# Mutating a nanobody against SpoVG

A leucine in a loop of the target draws contacts from two of the starting nanobody's binding loops, CDR1 and CDR3. The site also takes in a neighboring glutamate, a turn between two strands and part of a helix. The target is the putative septation protein SpoVG from Heliobacterium modesticaldum.

Target sequence: MTITDVRVRKVNLEGKMKAIVSVTFDNAFVVHDVKVVEGQKGLFVAMPSRRTPEGEYRDIAHPISAKAREQISVAVLNAYQEALASAIA

Starting nanobody: QVQLQESGGGLVQPGGSLRLSCAASGFRIENSNMYWVRQAPEKGLEWVSTIFGDGGPKYYKDSVKGRFTVSRDNAKNTLYLQMNSLKPEDAAQYYCATAVRVNGKDRPYRGQGTQVTVSS

The predicted pose of the binder on its target:
């Protein structure tokens, strides 16, 4: 499974939710609403999630291997950083 | 009204250091995410560093990590970029930037910039 496209849909310069991103795998499958979020330990990549009736969030999609998690995180964070200059311009 | 004014640029030799300042007015820097960006001749604008508000974390472009340090002085309402071990590829016009949320959208602001030149 190979990441074949990363599209930054929105960049927020203020607040803790920093970006909304779409990730395409193998030119065949896309995951929308991947987010870049500021947490206590820094920026991280959050998978799309839904709120349960109890108010908790559960991922709709997630990587199941450490390698896949790292590939997604690196690709998404790099795309976010590249988008910052355009958002500031 | 929001204003940002950069200063502290100049000419240095490779391996040298500079400290850039960004004086802010019209808002409090501790309440905002602040950014450093730069533009070299014939290149687009490039992100360098972020410092989040309220004592939040700092982030750096990989090529400057370990050499540059972003900081702020809330009493002076001033953002700083300490640049050590400067390389020719760091030569650029440096801008500080912020944004203000207006009607649910971010409105970016940046100053006029300050020039950093690195030559042997």
């Amino acid at each position: 499974m190979t990441i074949t496209d990363v599209r930054v849909r929105k960049v927020n310069l203020e607040g803790k939710m920093k970006a909304i991103v779409s990730v395409t795998f193998d030119n065949a499958f896309v995951v929308h609403d991947v987010k870049v979020v500021e947490g206590q330990k820094g920026l991280f990549v959050a998978m799309p999630s839904r709120r349960t009736p109890e108010g908790e969030y559960r991922d709709i999609a997630h990587p199941i291997s450490a390698k896949a998690r790292e590939q997604i995180s690196v690709a998404v964070l790099n795309a976010y950083q590249e988008a910052l200059a355009s958002a500031i311009a | 009204q929001v204003q940002l004014q950069e200063s502290g640029g100049g000419l240095v030799q490779p391996g040298g250091s500079l400290r850039l300042s960004c004086a802010a007015s019209g808002f409090r820097i501790e309440n905002s995410n602040m950014y450093w960006v730069r533009q070299a001749p014939e290149k687009g604008l490039e992100w360098v560093s972020t410092i989040f508000g309220d004592g939040g974390p700092k982030y750096y472009k990989d090529s400057v990590k370990g050499r540059f340090t972003v900081s702020r002085d809330n009493a002076k309402n001033t953002l700083y970029l300490q640049m050590n071990s400067l390389k020719p590829e760091d030569a650029a016009q440096y801008y500080c930037a912020t944004a203000v949320r207006v009607n649910g959208k971010d409105r970016p602001y940046r100053g006029q910039g300050t020039q950093v030149t690195v030559s042997s």

Nothing here is assayed: all structures and effects on binding are a model's predictions. Each candidate is built from and compared with the parent sequence, the best design so far. Numbering is sequential along each chain and follows no antibody scheme.

## Candidate 1: N33M, R101E, D106G

The mutations are N to M at position 33, R to E at 101 and D to G at 106. All three old residues hydrogen-bond to the target loop at L13 or E14. Bearing these substitutions, the binder is predicted to bind more strongly, and it becomes the parent sequence.

The pose shifts. E101 rests against target E14, the G106 backbone bonds to that same residue, and binder T50 gains a bond to target Q81, while M33 makes only glancing contact. Glycine may let CDR3 settle differently, but no single mutation can take the credit.

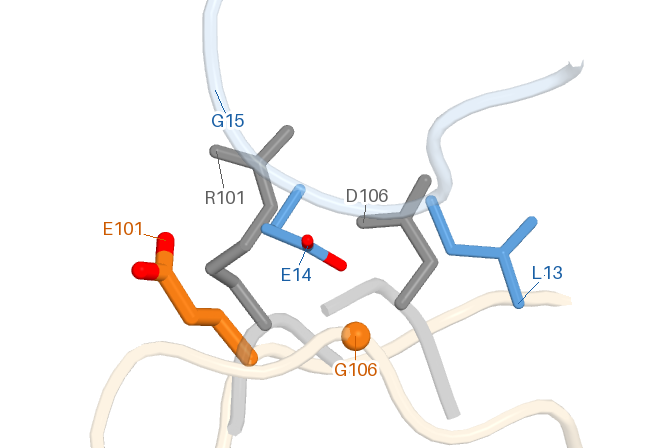
D to G at 106 and R to E at 101 by target L13, E14 and G15, with the old binder laid onto the new pose (old side chains gray, new orange, target blue). Here and below, any dashes link polar atoms that lie close in one sampled model; the discussion ignores those that don't recur across predictions.

## Candidate 2: P57T, K105R

P to T at position 57 alters a CDR2 residue lying against target K41 and G42; K to R at 105 alters one grazing target E14. The computed outcome is slightly positive for binding, and both are kept.

T57 bonds to the backbone of target K41, while R105 remains peripheral. Threonine can donate a hydrogen bond and proline cannot, which may explain the gain.

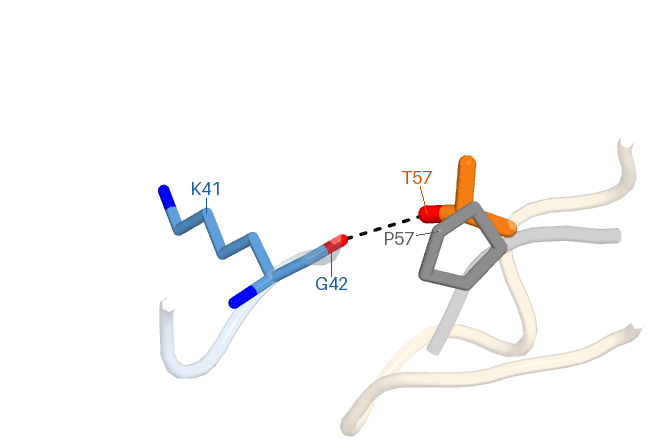
P to T at 57 beside target K41 and G42.

## Candidate 3: A99V, V102E

CDR3 receives A to V at position 99, which touches target L13, and V to E at 102, which has no lasting contact. The pair is predicted to be beneficial and carries forward.

V99 still meets target L13, and E102 stays free. Binder W47 gains a hydrogen bond to target Q81, and E101 one to the backbone of target G15. The larger valine plausibly fits the leucine more snugly.

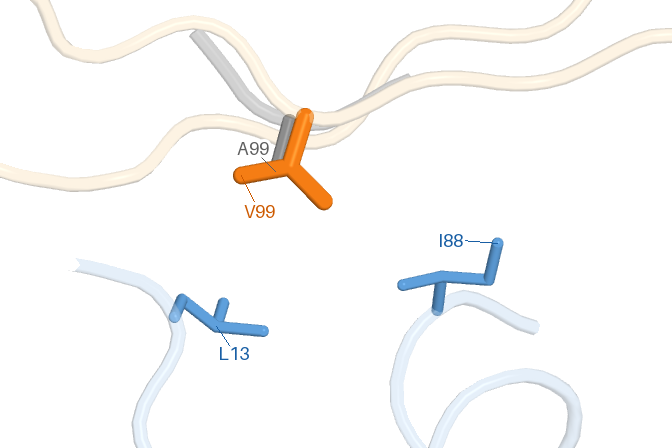
A to V at 99 with target L13 and I88.

## Candidate 4: D54Y, E101R

D to Y at position 54 replaces a residue bonded backbone to backbone with target Q40; R replaces E at 101, the partner of target E14 and G15. The result is expected to grip far less firmly, so the parent sequence stays.

Both new residues merely brush those partners. Loosening CDR2 and CDR3 together probably accounts for the drop.

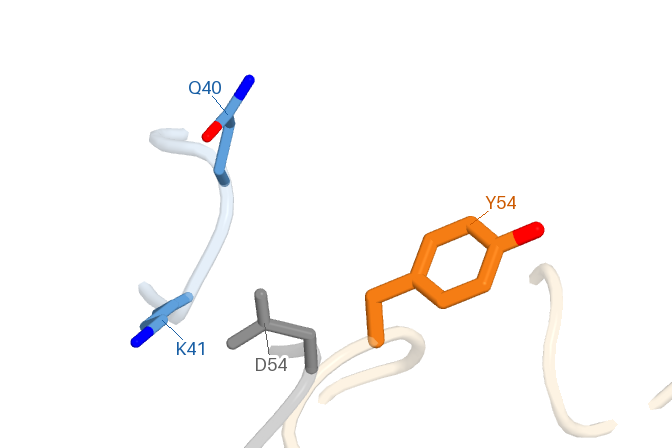
D to Y at 54 near target Q40 and K41.

## Candidate 5: F52Y, G53W

CDR2 takes F to Y at position 52, which lies against target E38 and G42, and G to W at 53, which skims the turn. With these substitutions, predicted strength is about unchanged, and neither is kept.

Y52 bonds to the backbone of target G39 and G42, and W53 to target E38, but binder D54 loses its backbone bond. The new bonds may only repay that loss and the cost of displacing water.

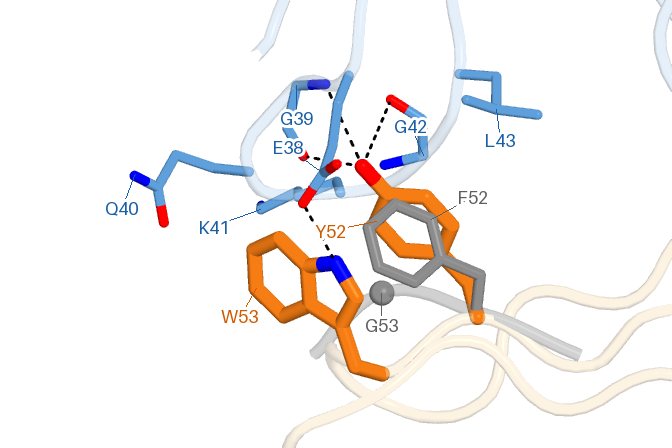
F to Y at 52 and G to W at 53 with target E38 through L43.

## Candidate 6: D54L, G104N, G106P

This candidate combines D to L at position 54, G to N at 104 and G to P at 106. D54 bonds to target Q40, G104 grazes target E14, and the G106 backbone bonds to that glutamate. The computed outcome is strongly negative, and the set is dropped.

L54 retains the backbone bond and N104 stays marginal. P106 touches target L13 and E14 but loses its bond, and binder E101 now sits near the like charge of target E14. Proline is rigid and lacks a backbone NH, making it a plausible culprit.

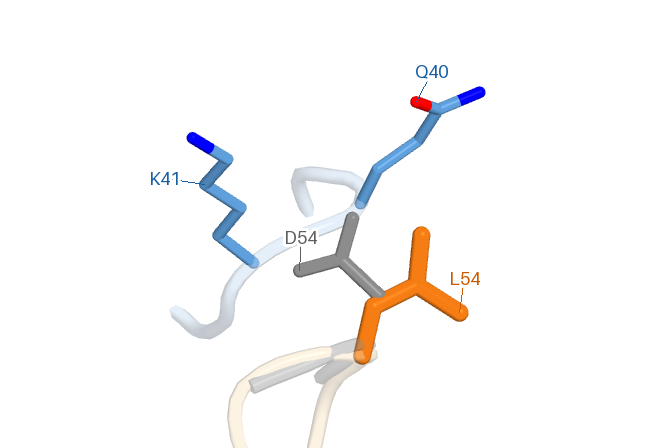
D to L at 54 near target Q40 and K41.

## Candidate 7: F52A, E101R

F to A at position 52 changes the residue against target E38 and G42, and E to R at 101 the one against target E14 and G15. Applied to this binder, the pair is predicted to be detrimental and is set aside.

A52 scarcely reaches target G42, and R101 holds no stable contact. Arginine might seem a natural partner for target E14, but no salt bridge appears.

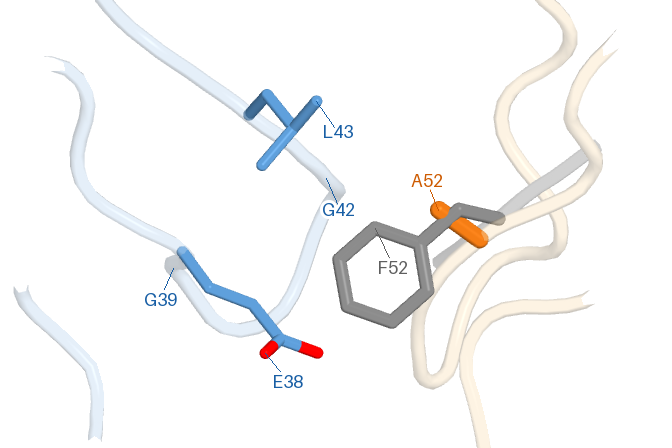
F to A at 52 with target E38, G39, G42 and L43.

## Candidate 8: D54N, Y59N

D to N at position 54 accompanies Y to N at 59. The old residues bond to the backbone of target Q40 and L43 respectively, and Y59 also leans on target Q81. This yields a binder modelled to grip less firmly, so the parent sequence stands.

Both bonds disappear. Asparagine is probably too short to span strand and helix as tyrosine does.

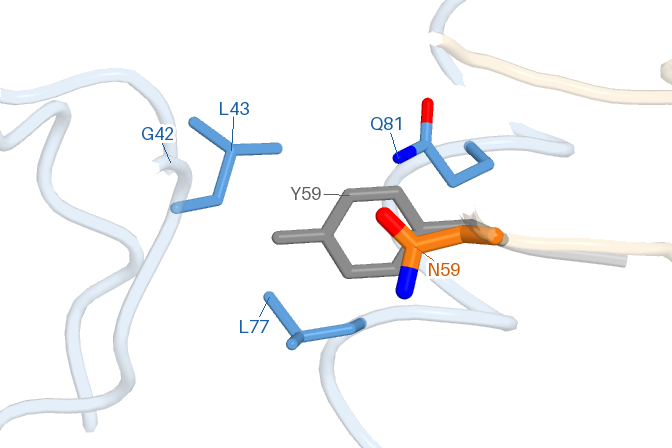
Y to N at 59 with target G42, L43, L77 and Q81.

## Candidate 9: I29V, F52A, E101R

I to V at position 29, a CDR1 site off the interface, joins F to A at 52 and E to R at 101, which face the target's turn and E14 loop. Bearing all three, the binder is predicted to bind far less strongly and is discarded.

A52 and R101 hardly meet the target, and binder D54 loses its backbone bond. V29 touches nothing on the target, so direct contacts do not explain why adding it deepens the loss seen in candidate 7.

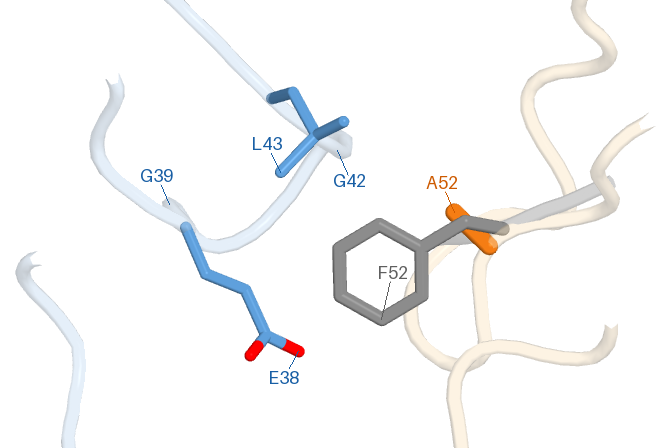
F to A at 52 beside target E38, G39, G42 and L43.

## Candidate 10: D54Y, V99I

The mutations are D to Y at position 54, bonded to target Q40, and V to I at 99, resting on target L13. The computed outcome is roughly flat, and the parent sequence stays.

Y54 leaves the interface, I99 additionally reaches target L84, and binder F52 covers more of the turn. These changes may cancel. Since Y54 is tolerated here, suspicion for candidate 4 shifts toward R101.

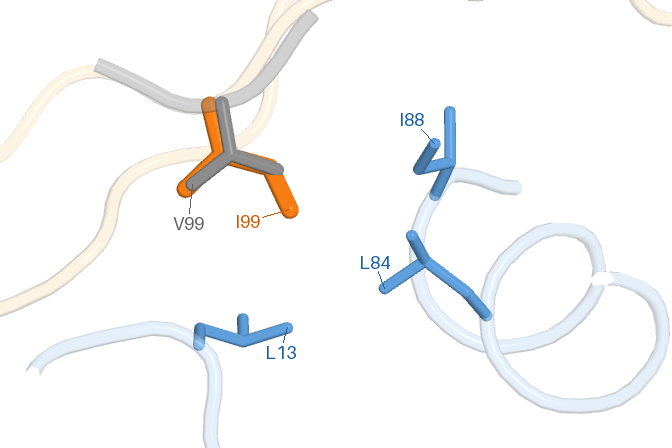
V to I at 99 with target L13, L84 and I88.

## Candidate 11: I29F, S32A

I to F at position 29 and S to A at 32 alter CDR1 residues with no stable target contact. Together they are predicted to be slightly beneficial, and both enter the parent sequence.

Neither new residue engages the target. Binder M33 gains contact with target E38, and F52 with target Q40 and K41, while binder W47 and D54 each lose a hydrogen bond. Any benefit is presumably indirect, perhaps through loop shape.

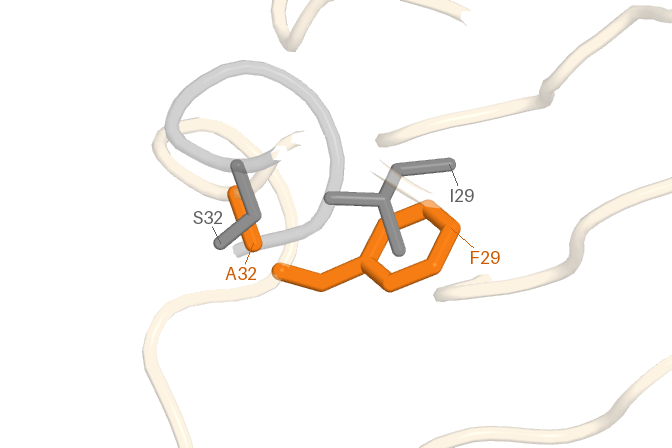
I to F at 29 and S to A at 32, with no target residue near enough to draw.

## Candidate 12: F52S, R105N

F to S at position 52 replaces a ring now covering target E38 and Q40 through L43; R to N at 105 replaces a residue skimming target E14. The expected grip is less firm, and neither is retained.

S52 loses touch with the target, whereas N105 skims as before. The missing ring is the likelier cause.

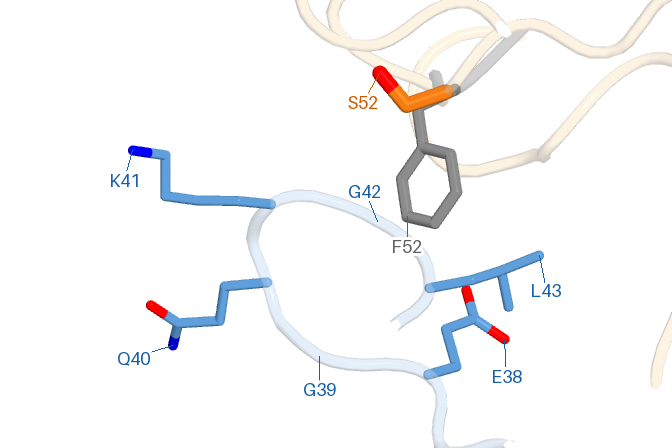
F to S at 52 with target E38 through L43.

## Candidate 13: G104N, P108S

CDR3 takes G to N at position 104, which grazes target E14, and P to S at 108, which contacts target L13 and I88. So substituted, the binder has about the same predicted strength and is not adopted.

N104 remains marginal, and S108 keeps only target I88. New helix contacts from binder V37, L45 and W47 may compensate.

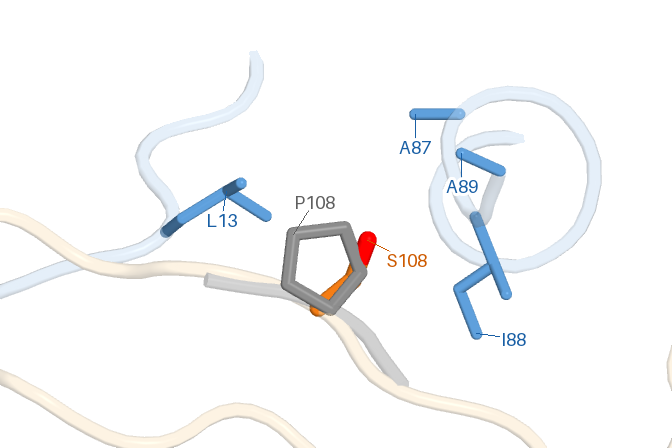
P to S at 108 with target L13, A87, I88 and A89.

## Candidate 14: F52A, G106A

F to A at position 52, on the target's turn, comes with G to A at 106, whose backbone bonds to target E14. The computed effect is strongly negative, leaving the parent sequence in place.

A52 makes no lasting contact, and binder Y59 stops packing against target L43. A106 keeps its bond and adds contact with target L13 and E14, so the visible damage points toward position 52.

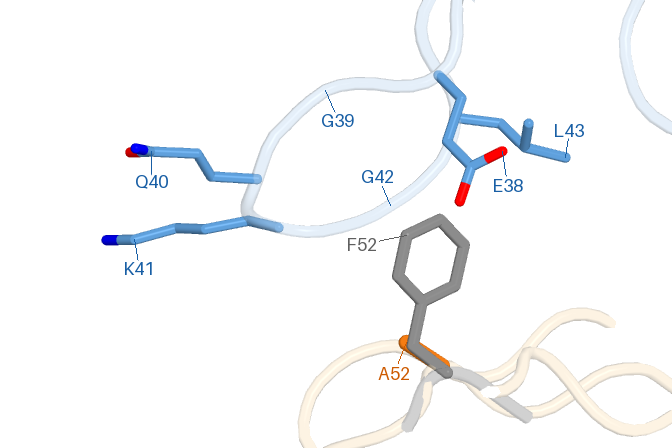
F to A at 52 with target E38 through L43.

## Candidate 15: F52A, D54G, G106A

F to A at position 52 and G to A at 106 again alter the partners of the target's turn and E14, now with D to G at 54, currently out of contact. The trio is predicted to be detrimental and is left behind.

A52 only brushes target G42, G54 stays free, and A106 behaves as before. The contacts do not clearly explain why this loss is milder than candidate 14's.

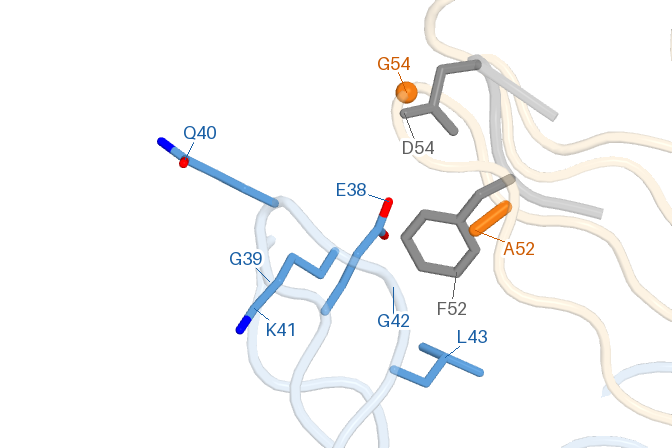
F to A at 52 and D to G at 54 with target E38 through L43.

## Candidate 16: V99I, E101R, G106A

V to I at position 99, E to R at 101 and G to A at 106 change residues that together hold target L13, E14 and G15. They yield a binder predicted to grip less firmly, and none is kept.

I99 trades target L13 for L84, R101 disengages, and A106 retains its bond. With F52 intact, a poorer fit along the target loop is the likely reason.

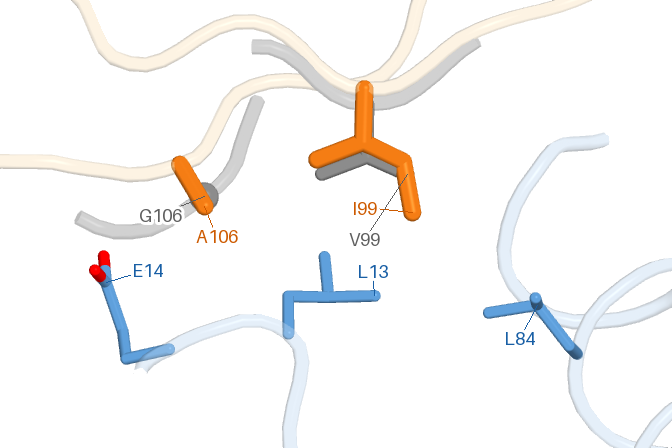
G to A at 106 and V to I at 99 with target L13, E14 and L84.

## The resulting design

Candidate 11 is the best overall, with a confidently modelled interface and far better predicted binding than the start. It carries the mutations of candidates 1, 2, 3 and 11.

Final sequence: QVQLQESGGGLVQPGGSLRLSCAASGFRFENAMMYWVRQAPEKGLEWVSTIFGDGGTKYYKDSVKGRFTVSRDNAKNTLYLQMNSLKPEDAAQYYCATVVEENGRGRPYRGQGTQVTVSS

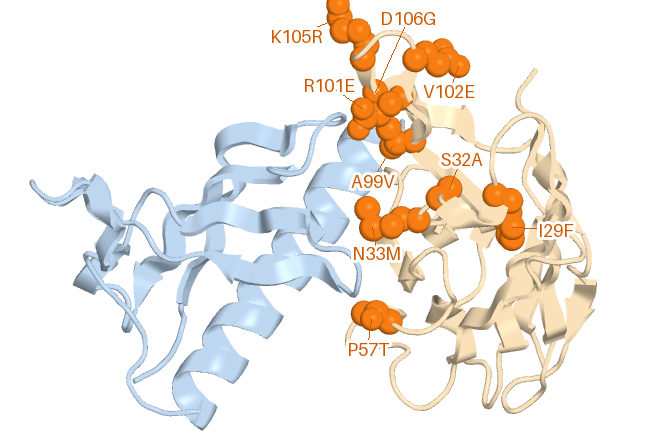
The final complex, with the target pale blue, the binder pale orange and side chains that differ from the start as orange spheres.

## What this target wants

At the target's turn and strands, the predictions favor an aromatic ring at binder position 52, with T57 and Y59 bonding to the target backbone. Along the helix, they favor hydrophobic packing from binder Y35, L45, W47 and A97, supported by a hydrogen bond from T50 to target Q81 and a salt bridge from K61 to target E82. These six helix-facing positions are never varied.

At the target's L13 loop, the favored binder combination is a branched hydrophobic residue at 99, glutamate at 101 and glycine at 106.

The predictions disfavor every candidate that introduces alanine or serine at 52, asparagine at 59, arginine at 101, or proline or alanine at 106. These always arrive with other mutations, so individual blame is an inference, best supported for losing the ring at 52 and restoring arginine at 101.